# A nanobody interface with a TACK-group tyrosine–tRNA ligase

The starting design is a nanobody (VHH) of 118 residues: QVQLQESGGGLVQPGGSLRLSCIASGRTSDINNMGWFRQVPGKERTFVSGINFIDDETYYVNSVKGRFTISRDRAKNTVYLQMNSLKPEDTAVYYCAAQSLYSYDWYWGQGTQVTVSS

Its target is a tyrosine–tRNA ligase from the TACK group, possibly a single domain of it: MIEAKMSKSRPGGAIFIHDSPETIIRKVRGAFCPPREVELNPVMELAKYVVFRDRREPLVVVNRKTGEKLVFNSYSELEDAYVRGRVHPLDLKLTIAEELIRVLEPARRYFLEGAGRRYLEEMREIRITR

Co-folded model of the target and the binder:
Amino acid sequence: MIEAKMSKSRPGGAIFIHDSPETIIRKVRGAFCPPREVELNPVMELAKYVVFRDRREPLVVVNRKTGEKLVFNSYSELEDAYVRGRVHPLDLKLTIAEELIRVLEPARRYFLEGAGRRYLEEMREIRITR
Amino acid sequence: QVQLQESGGGLVQPGGSLRLSCIASGRTSDINNMGWFRQVPGKERTFVSGINFIDDETYYVNSVKGRFTISRDRAKNTVYLQMNSLKPEDTAVYYCAAQSLYSYDWYWGQGTQVTVSS
């Protein structure tokens, strides 16, 4: 499981395996996510490298104003739709946050409740010393 | 709910400079991102530069890096775009944009014209 980061230079932007669902939602909602811009977009990075990494089902983004469902079988389809303005930033943020919660849940359980807890603490200490 | 007012556009020669300002008013407490977009007639509005209010991270498209600088005045809810070494290709209407944590869409200003011409 890969930890996702929202900002390379700011500690408060990183999403950690131990973040609660509420914290994940808050961090994603606060992220920079300009309309139609993909290259300078931390939320699209999360979609590409975490949500679509090993995904076997389509991603569904619902337009909150109209109820329209947009279905994406790959990151490239989502990227194309976002550049064309078919996906609004808030709809993307909420969808990606929910999918991050789901993707991270097995790792969160393993590291917080199971045998992996010691490894999580070692990983955090290594990053802190940098 | 959030109103944006741009200023600072105008006519300038190639190589010149302009400073754009955008003042946010209304329900500004939840604004977490602001930025600048530009539009040439007949084309779609494109991103130029932005700033995240949570971590102060700044963003620039490659065509303006090193020439444009975005900054903000936290006390005044104001964002600036310092535009140096202007080129004819920078000619556009520049729009200020803002996103709050809870709004569906970004808020937009009315735009300010920047013209780079001899």
């Amino acid at each position: 499981m890969i930890e996702a980061k929202m900002s390379k230079s700011r500690p408060g932007g990183a999403i950690f395996i131990h973040d609660s669902p509420e914290t994940i939602i808050r961090k994603v909602r606060g992220a920079f996510c300009p309309p139609r811009e993909v290259e300078l977009n931390p939320v699209m990075e999360l979609a590409k490298y975490v949500v679509f990494r090993d995904r076997r089902e389509p991603l569904v983004v619902v337009n909150r104003k109209t109820g329209e469902k947009l279905v994406f079988n790959s990151y490239s389809e989502l990227e194309d739709a976002y550049v064309r303005g078919r996906v609004h930033p808030l709809d993307l943020k909420l969808t990606i946050a929910e999918e991050l919660i789901r993707v991270l849940e097995p790792a969160r359980r393993y590291f917080l409740e199971g045998a992996g807890r010691r490894y999580l603490e070692e990983m955090r200490e290594i990053r802190i010393t940098r | 709910q959030v109103q944006l007012q741009e200023s600072g556009g105008g006519l300038v020669q190639p190589g010149g400079s302009l400073r754009l300002s955008c003042i946010a008013s209304g329900r500004t407490s939840d604004i977490n991102n602001m930025g600048w977009f530009r539009q040439v007639p007949g084309k779609e509005r494109t991103f130029v530069s932005g700033i995240n209010f949570i971590d102060d991270e700044t963003y620039y498209v490659n065509s303006v890096k090193g020439r444009f600088t975005i900054s903000r005045d936290r006390a005044k809810n104001t964002v600036y775009l310092q535009m140096n070494s202007l080129k004819p290709e920078d000619t556009a209407v520049y729009y200020c944009a803002a996103q709050s944590l809870y709004s569906y869409d970004w808020y937009w200003g009315q735009g300010t014209q920047v013209t780079v011409s001899s």

All structures and changes in binding described here are computational predictions, with no measurement behind them. Residues are numbered sequentially along each chain, not by an antibody scheme.

The binder gathers around the target loop from F32 to L40, touching it with framework residues F37, E44, F47 and W108 and CDR residues N33, Y59 and W106. CDR1 and CDR2 also meet target G30, while CDR3 reaches target N63–K65 and H88–K93.

## The F32 loop and the CDR3 edge

Round 1 combines D56G and W106Y. Binder D56 only grazes target R10, whereas W106 lies against target C33, P34, P35 and P89 and hydrogen-bonds to the C33 backbone. Predicted affinity falls sharply, and both edits are dropped. G56 has no lasting contact, and Y106 touches P35, H88 and P89 but leaves C33 and P34. Losing the indole is the likelier cause, though the edits are not separated.

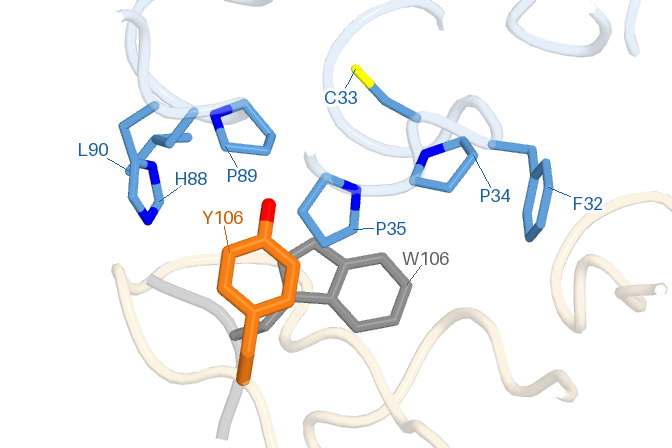
W106Y is shown near target C33, P34, P35 and P89, with the old side chain gray, the new one orange and target residues blue. Throughout, dashed lines are the polar contacts of just the one model drawn; only those that persist from model to model count as bonds in the text.

Round 2 pairs Y59M with W106M, replacing that tryptophan and a tyrosine resting on target F32, L40 and P42. The calculation strongly disfavors the pair, so the starting design stands. The variant cannot be placed reliably, perhaps because flexible methionines substitute poorly for flat rings.

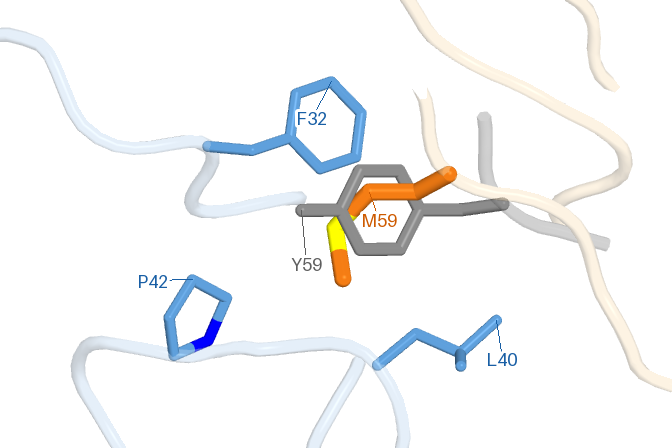
Y59M is shown with target F32, L40 and P42.

Round 3 makes D105S, at an aspartate that forms a salt bridge with target K65 and a hydrogen bond with H88. Predicted affinity rises, and this becomes the best design so far. S105 merely brushes H88; elsewhere, binder D56 gains a salt bridge to target R10 and Y59 leaves target L40. The aspartate's bonds may not have repaid the cost of removing water from its charge.

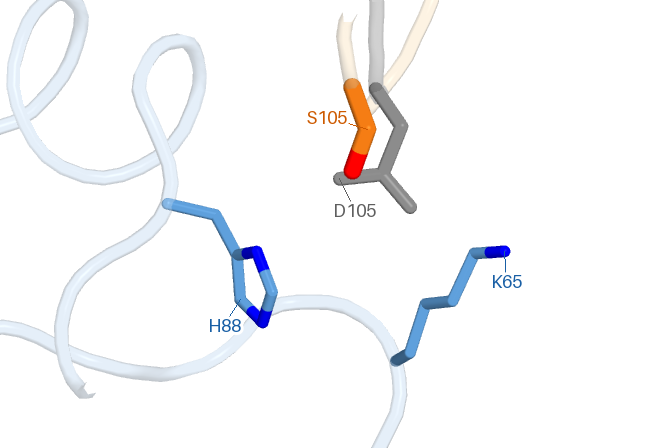
D105S is shown with target K65 and H88.

## The CDR2 and CDR1 contacts

Round 4 introduces N52Y and L101M. Binder N52 hydrogen-bonds to the target G30 backbone, and L101 rests against target R29 and bonds to it through its own backbone. The pair is expected to hurt badly and is discarded. No dependable binding arrangement emerges. Tyrosine may be too bulky beside G30, but either edit could be responsible.

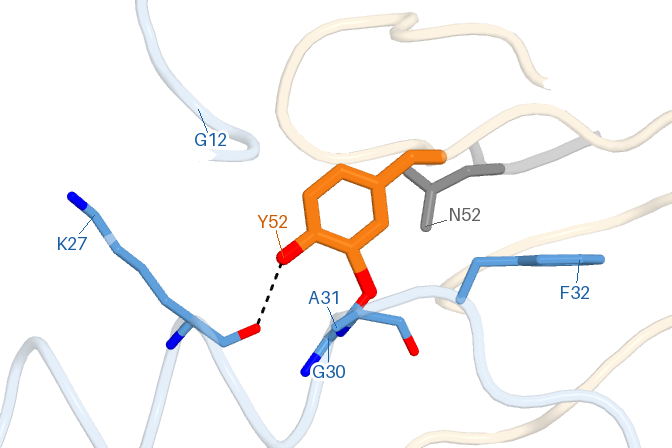
N52Y is shown with target K27, G30, A31 and F32.

In round 5, E57R reverses the charge of a residue that lightly touches target S7. Predicted affinity is essentially unchanged, and E57 stays. R57 skims target A4 through S7, binder N52 gains contact with target F32, and D55 loses its backbone bond to target R10. Charge seems to matter little at this peripheral position.

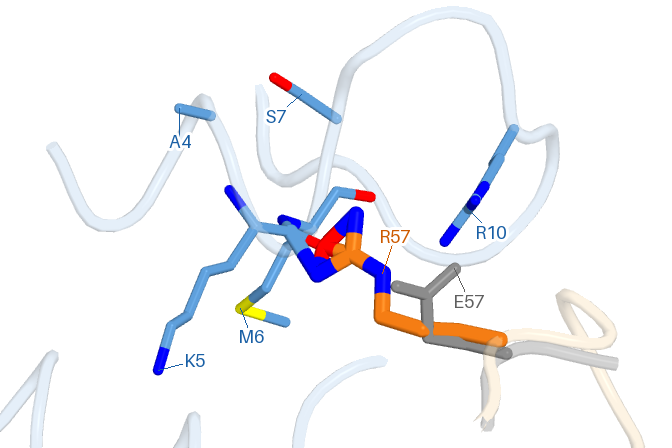
E57R is shown with target A4, K5, M6 and S7.

Round 6 tests Y59R, with the tyrosine now lying on target F32 and P42. Predicted affinity falls steeply, and the edit is rejected. R59 reaches F32, L40 and P42, but framework contacts with target P34 and P35 rearrange, and binder D56 loses its salt bridge. A charged group probably suits this nonpolar patch poorly.

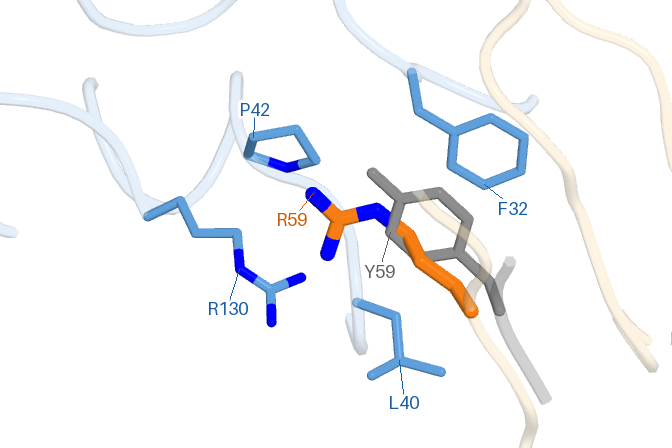
Y59R is shown with target F32, L40, P42 and R130.

Round 7 makes N33S, where asparagine touches target F32 and hydrogen-bonds to the A31 backbone. The calculation favors the edit, which joins D105S. S33 keeps the F32 contact without the bond, and binder N32 loses its bond to target R29. However, binder N52 now meets F32 and Y59 regains L40, suggesting that a smaller residue lets its neighbors settle closer.

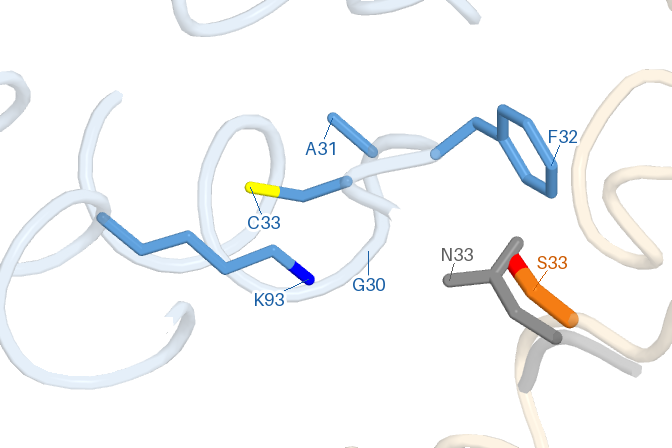
N33S is shown with target G30, A31, F32 and C33.

Round 8 applies Y59S to the ring covering target F32, L40 and P42. This is expected to hurt greatly, so tyrosine remains. The complex has no reliable modelled structure, and serine is presumably too small to cover the patch.

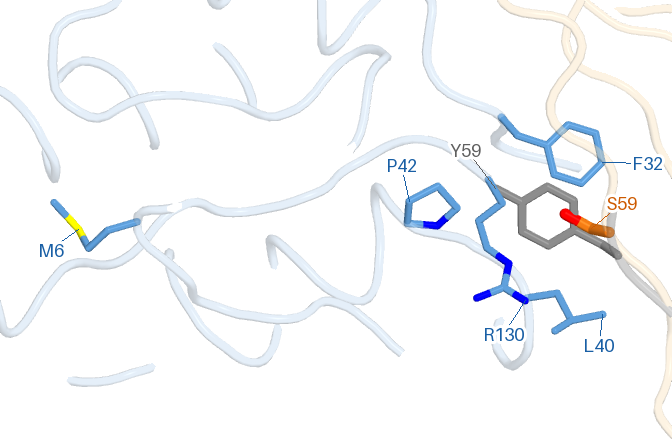
Y59S is shown with target F32, L40 and P42.

## The N63–D91 site and the flanks of the interface

Round 9 makes Y104Q. The tyrosine hydrogen-bonds to target N63 and D91 and also contacts R64, K65, H88 and L90. Predicted affinity rises, and the edit is carried forward. Q104 gives up R64 but keeps both bonds and adds one between its backbone and that of L90, while binder S105 bonds to H88. The slimmer side chain may let CDR3 seat better on this largely polar surface.

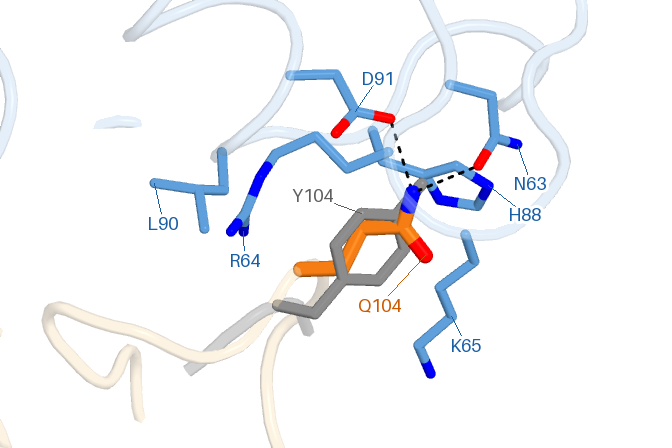
Y104Q is shown with target N63, K65, H88, L90 and D91.

In round 10, S33T adds a methyl group to the serine beside target F32. The edit is heavily disfavored by the calculation, and serine is retained. T33 still touches F32, but binder N32 loses its bond to target G30, and Q104 exchanges its bond to N63 for one to the R29 backbone. Branching close to the backbone may shift the binder out of position.

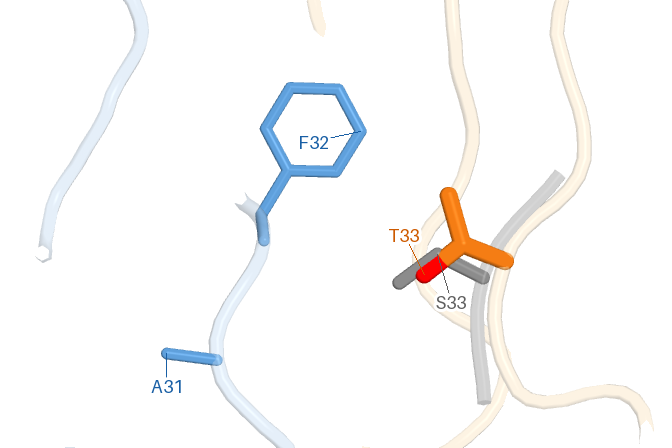
S33T is shown with target A31 and F32.

Round 11 tests E57T, at a glutamate that rests on target S9 in the best design so far. Predicted affinity falls, and the edit is set aside. T57 makes no persistent target contact, possibly because it is too short.

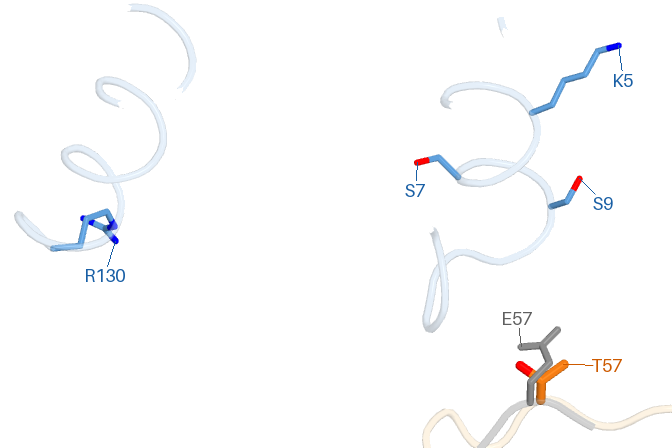
E57T is shown with target K5, S7 and S9.

Round 12 makes S103F, enlarging a residue in marginal contact with target L90. A large fall in predicted affinity leaves serine in place. F103 finds no stable partner on the target, and its neighbor Q104 leaves target N63 and K65 for R29. The ring appears to disturb CDR3 without contributing contacts of its own.

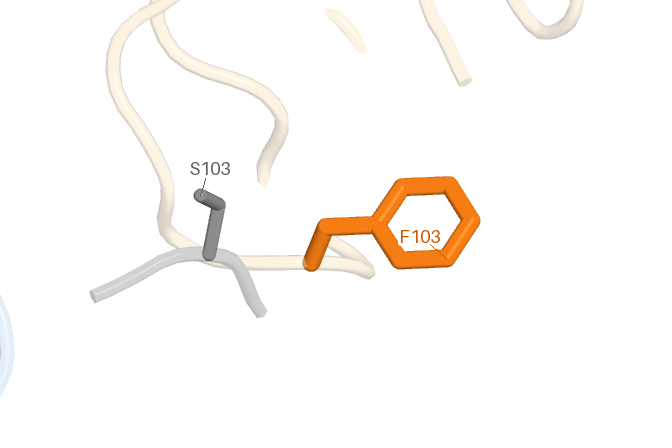
S103F is shown with no target residue near enough to draw.

Round 13 returns to the glutamate on target S9 with E57N. The calculation strongly disfavors it, and E57 is kept. N57 holds no steady contact, and binder Q104 loses target N63 and H88. Since arginine is tolerated, length may matter more than charge, though the local contacts do not explain why asparagine fares worse than threonine.

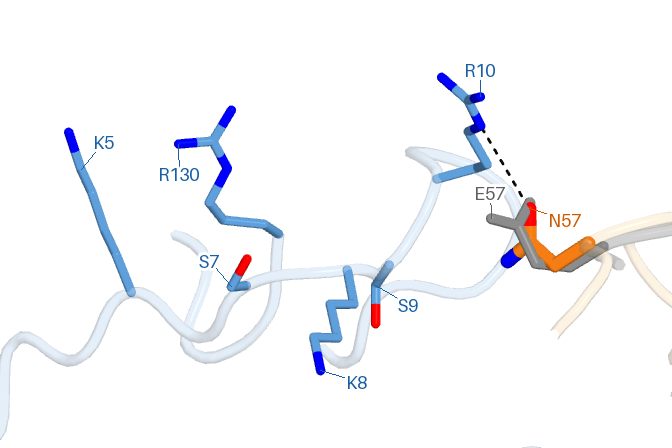
E57N is shown with target S7, K8, S9 and R10.

Round 14 makes Y59D, where tyrosine now touches target S9, F32 and P42. Predicted affinity falls far, and the edit is dropped. No trustworthy placement is found, consistent with a short, charged residue being a poor match for a hydrophobic surface.

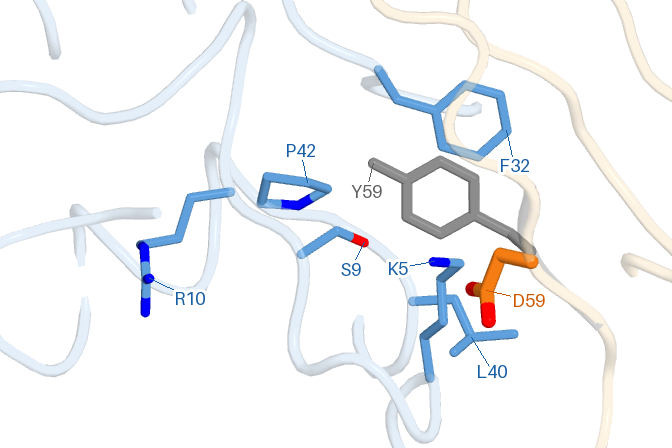
Y59D, laid onto the earlier design's pose, is shown with target S9, F32, L40 and P42.

## The R10 and K93 regions

Round 15 combines D56Y and Q99E. Binder D56 has no lasting target contact at this stage, and Q99 hydrogen-bonds to target K93. The pair is expected to help, and both edits are kept. Y56 lies against target R10, while E99 forms a salt bridge with K93, touches C33 and bonds to its backbone. Both the ring against arginine and the new charge pair could contribute, and their shares are unknown.

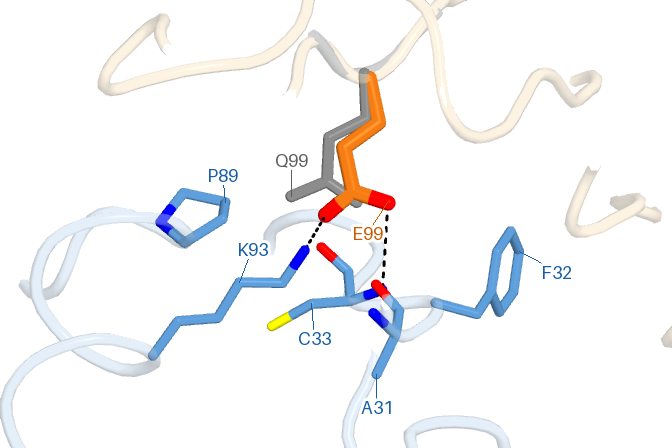
Q99E is shown with target F32, C33, P89 and K93.

Round 16 pairs D55L with Q104M. The binder D55 backbone bonds to target R10, and Q104 bonds to target N63, D91 and L90. Predicted affinity falls, and neither edit is adopted. All these bonds disappear: L55 rests on target R10, G12 and G13, and M104 on R29 and L90. Binder E99 also loses C33. Nonpolar contact apparently fails to replace the hydrogen bonds, although neither edit is tested alone.

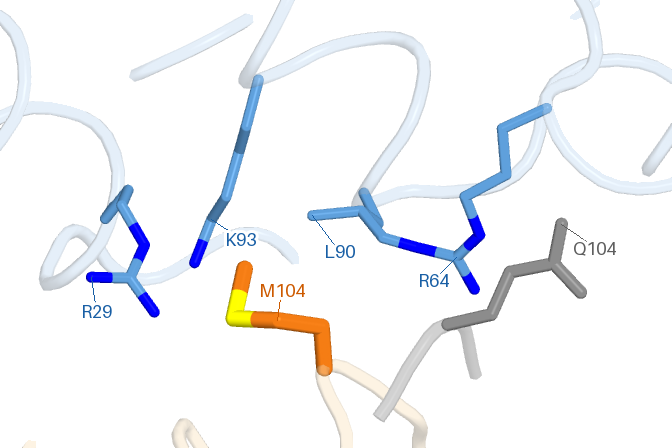
Q104M, with the old binder laid onto the new pose, is shown with target R29, R64, L90 and K93.

## The interface as a whole

The best design overall comes from round 15 and carries N33S, D56Y, Q99E, Y104Q and D105S. Its predicted affinity is far above that of the start, and its interface is modelled with confidence.

Its sequence is: QVQLQESGGGLVQPGGSLRLSCIASGRTSDINSMGWFRQVPGKERTFVSGINFIDYETYYVNSVKGRFTISRDRAKNTVYLQMNSLKPEDTAVYYCAAESLYSQSWYWGQGTQVTVSS

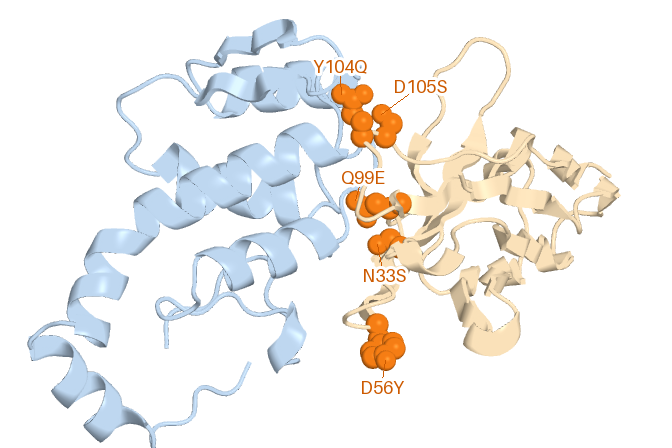
The whole final complex is shown with the target pale blue, the binder pale orange and side chains that differ from the start as orange spheres.

The predictions favor aromatic cover for the target's nonpolar surface: binder Y59 on F32 and P42, and W106 on F32–P35 and P89, supported by framework F37, F47 and W108. Around that core they favor polar partners, with glutamine at 104 bridging target N63 and D91 and a small, neutral serine at 105 beside H88. Position 33 does best with small, unbranched serine. Glutamate at 99 facing target K93 and tyrosine at 56 against R10 are favored together.

The calculation argues against replacing Y59, branching at 33, shortening 57 or placing a bulky ring at 103. On the weaker evidence of paired edits, it also favors keeping W106, N52 and L101, and leaving positions 55 and 104 polar.